# Fitting a nanobody to the tryptophan patch of RsfS

A tryptophan on a beta strand, with a pair of tyrosines on a nearby helix, marked the site studied here on ribosomal silencing factor RsfS from Nitrospirales. Every structure and every effect on binding described below was predicted by computer, and none was measured.

Target sequence: MNPRSKALEAAQAAIETKARDIVIFEVGELTTIADYMVICSAQSHRQVQAVMRHVENRLKNLKTLPQSIEGTEAAVWILMDYGDIMVHIFTNDIREYYGLDSVWGDAPSQVFENEPSTMAAGRTMG

Starting nanobody: QVQLVESGGGLVQPGGRLRLSCAASGFVELILVVQWYRQSPGTERELVAAIRLHNDATDYGDSVKGRFTISRDNAKTTVYLEMNSLKPEDTATYYCSAVLLPKEYWGRGTQVTVSS

In silico complex, binder last:
Amino acid sequence: MNPRSKALEAAQAAIETKARDIVIFEVGELTTIADYMVICSAQSHRQVQAVMRHVENRLKNLKTLPQSIEGTEAAVWILMDYGDIMVHIFTNDIREYYGLDSVWGDAPSQVFENEPSTMAAGRTMG
Amino acid sequence: QVQLVESGGGLVQPGGRLRLSCAASGFVELILVVQWYRQSPGTERELVAAIRLHNDATDYGDSVKGRFTISRDNAKTTVYLEMNSLKPEDTATYYCSAVLLPKEYWGRGTQVTVSS
Repeated sequence: MNPRSKALEAAQAAIETKARDIVIFEVGELTTIADYMVICSAQSHRQVQAVMRHVENRLKNLKTLPQSIEGTEAAVWILMDYGDIMVHIFTNDIREYYGLDSVWGDAPSQVFENEPSTMAAGRTMG
Repeated sequence: QVQLVESGGGLVQPGGRLRLSCAASGFVELILVVQWYRQSPGTERELVAAIRLHNDATDYGDSVKGRFTISRDNAKTTVYLEMNSLKPEDTATYYCSAVLLPKEYWGRGTQVTVSS
């Protein structure tokens, strides 16, 4: 599965677990770390873990496994490293504190809204 | 991988000044926060200062506010702790840490001793 498709599937899993402020940054021209960064917020450490598990299960069903998952103990910031994409799941306060979104402010991005359960993708309007 | 090397510690008289440096190498462009901690024997490690690299916002421990200043160079590879009006209570091993992804990386520490 290509990197963009992996990022979209991860974002869809985040939508399904009611994560908020879901953004994909296309970062491959800015860094060698990954091609895409998926960033989302959850309301609690339990929801952060639920989002992580759903992303993992959704991608596993598509034959895609993470290289590593970091931060699961405290569950205020989880990183799922798939090599070509990285999925960051934050509590709101921790996302604001570290300002990771600002690092990628110059990258093309796609915002996804959490809508009724029948919706598949977010808007591309910026 | 990030490596941190502290320098600038030493022996100083009460009321004196020191400047600590924390030099970072590796994936330095991915560092989000740099922190200084200190620890005296028999105590828990305490936060001294922090700088958030995306906006240069700073935070200080109550015991050092107004006396210590955290800053960084333009290349973002070195972070400084300027320590003024030093007291015997500031005697400790000072550690630099960096937050990069949801992991903290630590230096080996540098000793600061404030004594007449």

Each design was made from, and compared with, the best one so far, called the reference. Numbering runs sequentially along each chain and follows no antibody scheme. All changes were in the nanobody's binding loops, CDR1, CDR2 and CDR3.

## 1. L32I+D59E

In CDR1, L32 nestled against target W77, Y98 and L100, while D59 in CDR2 grazed target Y97. With L32I+D59E, computed binding went down sharply. No reliable complex emerged. Isoleucine branches closer to the backbone than leucine and may have fitted this hydrophobic patch poorly, although D59E could also have contributed.

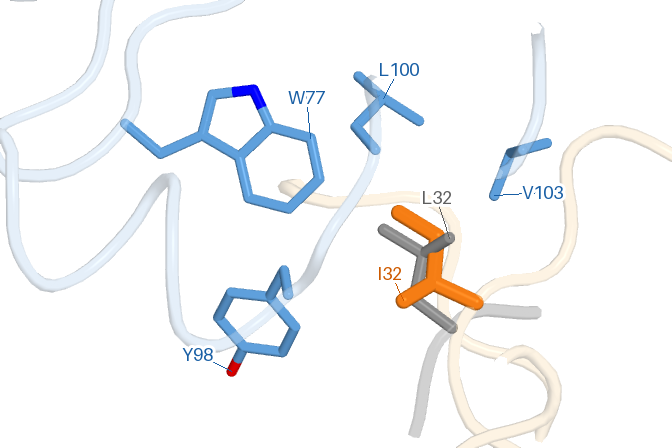
L32I is shown with the old side chain in gray, the new one in orange, and target W77, Y98, L100 and V103 in blue. In every panel, a dashed line is a polar contact in that particular model; some don't hold up in repeat predictions, and the text doesn't count them.

## 2. H54R

H54 in CDR2 formed a hydrogen bond to the backbone of target Y98 and lay against G99. The calculation strongly disfavored H54R and gave no dependable placement. A long, charged arginine probably could not reproduce the compact ring's close approach to the target backbone.

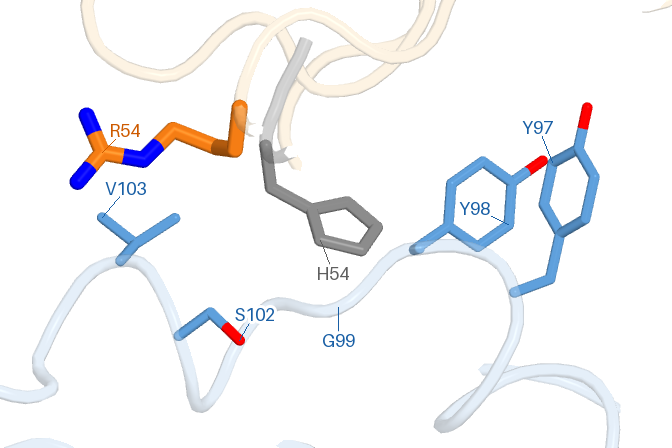
H54R is overlaid on the reference pose beside target Y97, Y98 and G99.

## 3. D59L

This change replaced the CDR2 aspartate that brushed target Y97 with leucine. Computed binding went down, and the nanobody's position became uncertain. So slight a contact did not readily explain the loss.

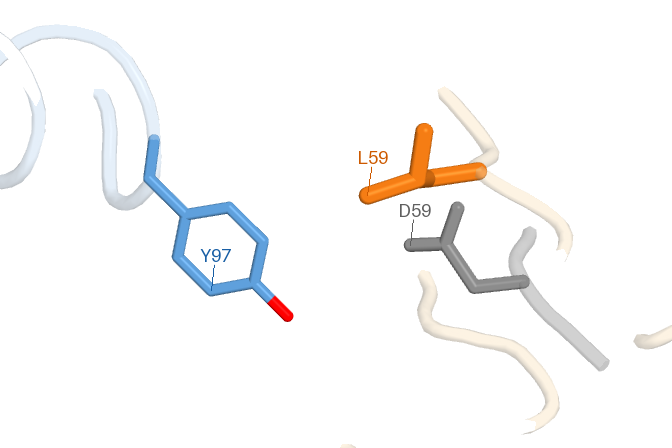
D59L is shown near target Y97.

## 4. A50L

A50, also in CDR2, only just reached target Y97. Leucine here sent computed binding far down, leaving no trustworthy arrangement. There may have been too little room for anything much larger than a methyl group.

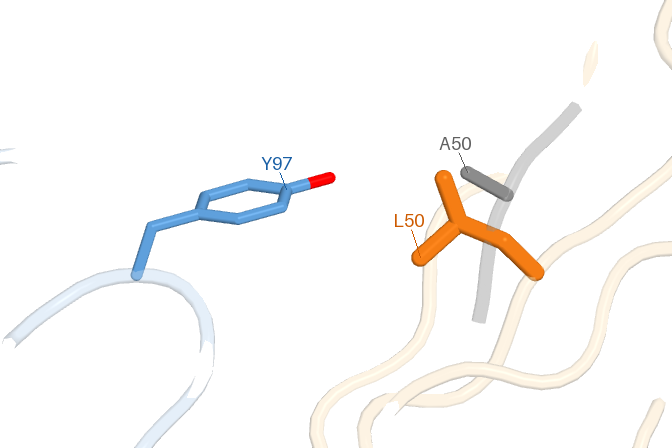
A50L is shown beside target Y97.

## 5. L53A

L53 in CDR2 had no consistent contact with the target. L53A was favored by the calculation and became the reference. Alanine made no lasting contact either, and nanobody F27 lost its packing against target I33. The contacts did not explain the gain, which may have come from how the loop settled.

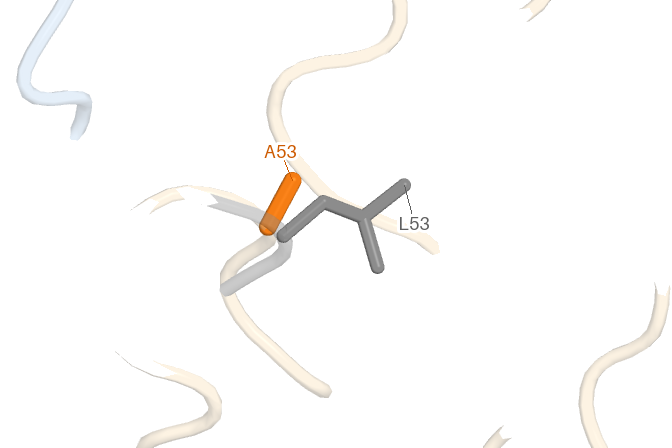
L53A is shown with no target residue near enough to draw.

## 6. L30F+A53M

In the reference, L30 of CDR1 touched target I33 and W104, while A53 had no regular partner. L30F+A53M was heavily disfavored, and no convincing complex formed. Phenylalanine may have crowded its neighbors, or methionine may have undone the benefit of a small residue at 53.

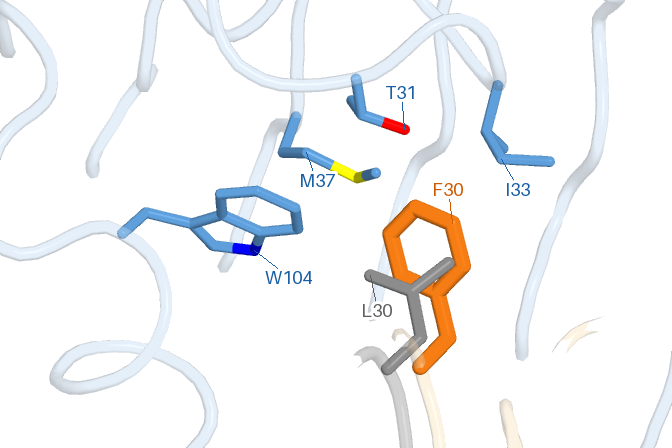
L30F is shown among target T31, I33, M37 and W104.

## 7. H54Q

Nanobody H54 now hydrogen-bonded to the backbone of target Y97 and still rested on G99. Computed binding fell steeply with H54Q, and its contacts could not be assigned. Glutamine can form hydrogen bonds too, so the shape of the histidine ring probably mattered as well as its polarity.

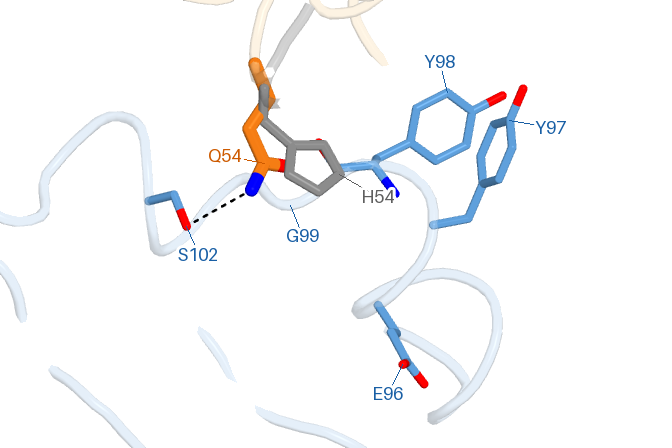
H54Q is shown next to target Y97, Y98 and G99.

## 8. P102V

P102 in CDR3 lay against target W77 and L79. With P102V, computed binding went up sharply, and the new reference carried L53A+P102V. Valine kept both partners and also reached target E70. The extra packing may have helped, as may freeing the loop from proline's backbone constraint.

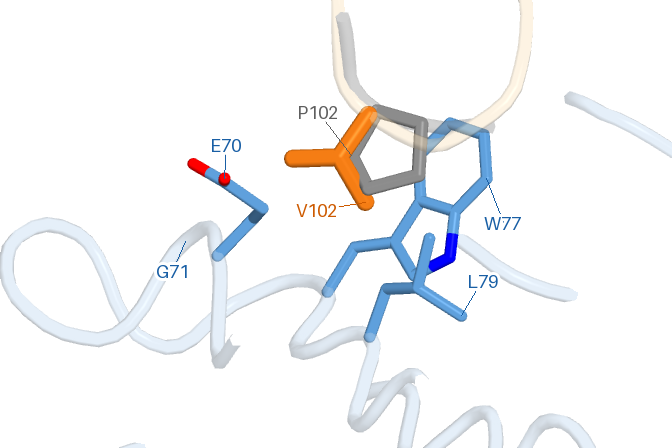
P102V is shown with target E70, W77 and L79.

## 9. V33Y+L101Y

V33 in CDR1 met target Y97 and Y98, and L101 in CDR3 sat among target I33, L79 and M86. The calculation strongly disfavored V33Y+L101Y and could not place it reliably. Either tyrosine might have been too bulky or too polar for a spot that had held an aliphatic side chain.

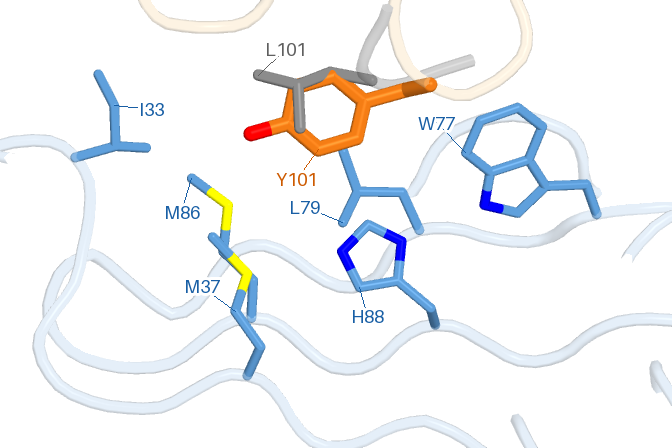
L101Y is shown among target I33, W77, L79 and M86.

## 10. R52M+D59Q

Both CDR2 residues faced target Y97, with R52 pressed against it and D59 skimming it. R52M+D59Q brought a large drop in computed binding and no clear binding mode. Arginine often pairs well with aromatic rings, so its loss was a plausible cause, but the effects of the two changes could not be separated.

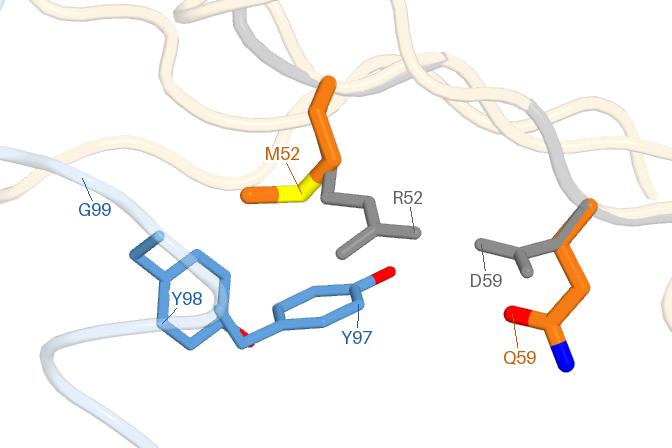
R52M+D59Q is overlaid on the reference pose near target Y97, Y98 and G99.

## 11. F27G

In this reference, F27 of CDR1 was back in contact with target I33. Computed binding went down with F27G. Glycine held no stable contact, suggesting that the ring had supplied useful hydrophobic cover or helped steady the loop.

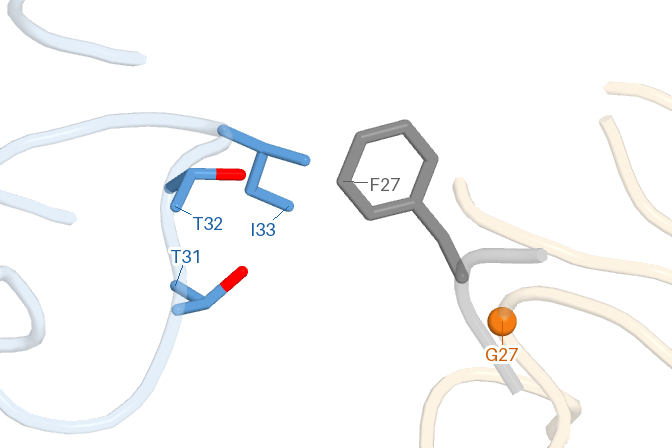
F27G is shown beside target T31, T32 and I33.

## 12. L32F

Nanobody L32 still lay among target W77, Y98 and L100. Phenylalanine in its place was strongly disfavored, with no credible complex to inspect. Despite the aromatic neighbors, the space probably suited leucine's shape better than a broad, rigid ring.

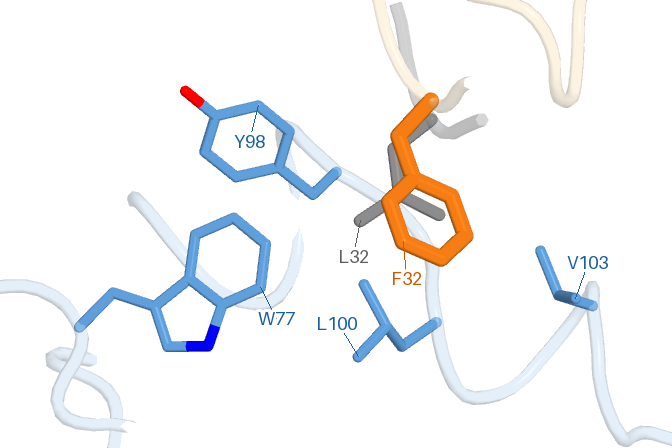
L32F is shown with target W77, Y98, L100 and V103.

## 13. L32I+L101S

This design changed two leucines: L32, against target W77, Y98 and L100, and L101, against target I33, L79 and M86. Computed binding dropped far below the reference, and the orientation was unresolved. Small, polar serine would be expected to cover a hydrophobic patch poorly, though isoleucine's different branching may have shared the blame.

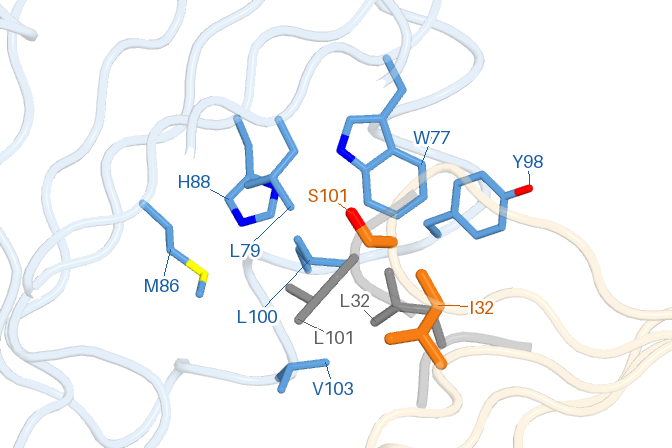
L32I+L101S is shown with target W77, L79, M86, Y98 and L100.

## 14. R52S+L101N

Nanobody R52 leaned on target Y97, and nanobody L101 on target I33, L79 and M86. The calculation disfavored R52S+L101N by a wide margin and settled on no placement. Serine may have been too short to reach the tyrosine, or asparagine too polar for its surroundings.

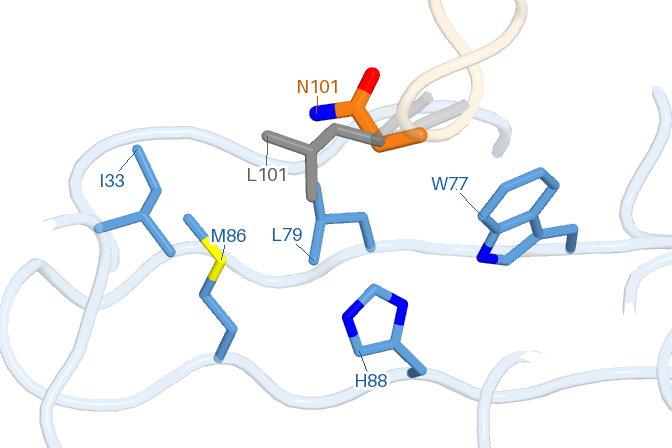
L101N is overlaid on the reference pose among target I33, L79 and M86.

## 15. V99T+V102A

In CDR3, V99 touched target W77 and Y98, while V102 touched target E70, W77 and L79. Computed binding went up with V99T+V102A, which joined L53A in the new reference. T99 kept valine's partners, A102 retained only W77, and nanobody F27 gained contact with target T32.

Threonine resembles valine in shape, which probably preserved the packing at 99. The gain despite lost contacts at 102 hinted that the earlier benefit there owed something to removing proline. Neither change was tried alone, so neither could take the credit.

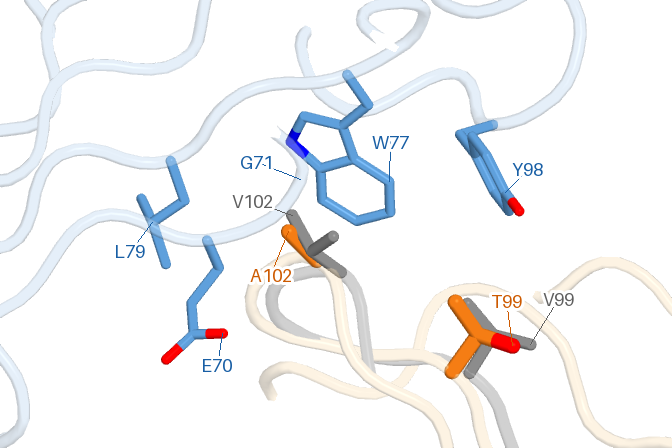
V99T+V102A is shown with target E70, W77, L79 and Y98.

## 16. L32F

With CDR3 altered, nanobody L32 retained its contacts with target W77, Y98 and L100. L32F lowered computed binding greatly, again without a reliable complex. The same result in two backgrounds strengthened the inference that this space was selective for shape.

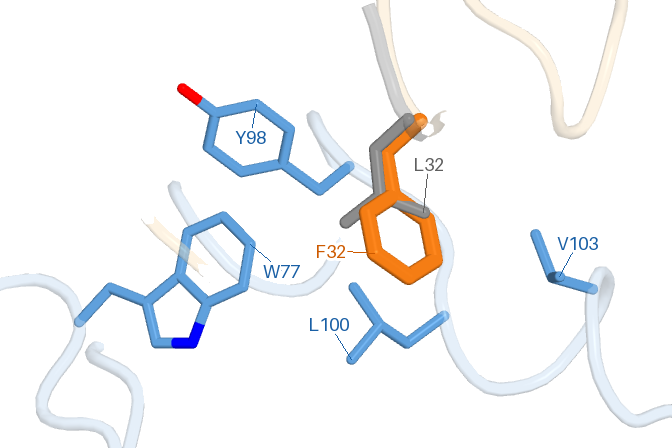
L32F is shown amid target W77, Y98, L100 and V103.

## 17. L101V

L101 in CDR3 remained against target I33, L79 and M86. L101V was strongly disfavored, and its position on the target was uncertain. Valine is also hydrophobic but is shorter and branches earlier, so leucine's reach and shape probably mattered.

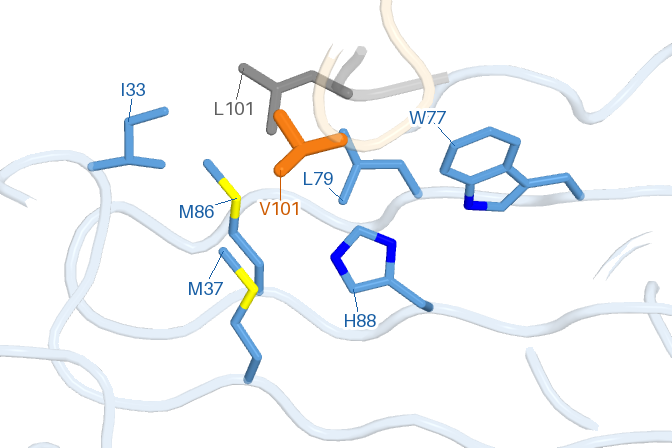
L101V is shown among target I33, W77, L79 and M86.

## What the predictions favored

The best design overall was design 15, which differed from the start by L53A+V99T+P102A. Its computed binding was far above that of the starting nanobody, and its interface was predicted with confidence.

Final nanobody: QVQLVESGGGLVQPGGRLRLSCAASGFVELILVVQWYRQSPGTERELVAAIRAHNDATDYGDSVKGRFTISRDNAKTTVYLEMNSLKPEDTATYYCSATLLAKEYWGRGTQVTVSS

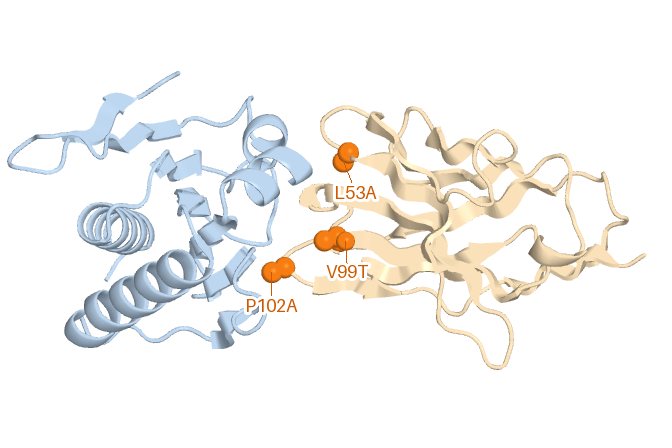
The final complex is shown with the target in pale blue, the nanobody in pale orange, and the side chains of L53A+V99T+P102A as orange spheres.

The modelled interface centered on closely fitted hydrophobic side chains. Nanobody L32 met target W77, Y98 and L100, and nanobody L101 covered target I33, L79 and M86. Around them, nanobody L30 lay on target I33 and W104, V33 on the two target tyrosines, and T99 on target W77 and Y98. In CDR2, R52 met target Y97, and H54 packed against target Y98 and G99, now without its earlier hydrogen bond. Nanobody F27 covered target T32 and I33. Nanobody E29 hydrogen-bonded to target T31 and nanobody K103 touched target E70, but neither was varied.

Against this target, the predictions favored leucine at nanobody positions 32 and 101, histidine at 54, phenylalanine over glycine at 27, and aspartate over leucine at 59. They also favored alanine over leucine at 50 and 53 and a small residue other than proline at 102, and they accommodated valine or threonine at 99. Evidence for keeping L30, V33 and R52 was weaker because it came only from paired changes. The clearest things to avoid were extra bulk at 32 or 50, a shorter side chain at 101, and a flexible polar side chain in place of the ring at 54.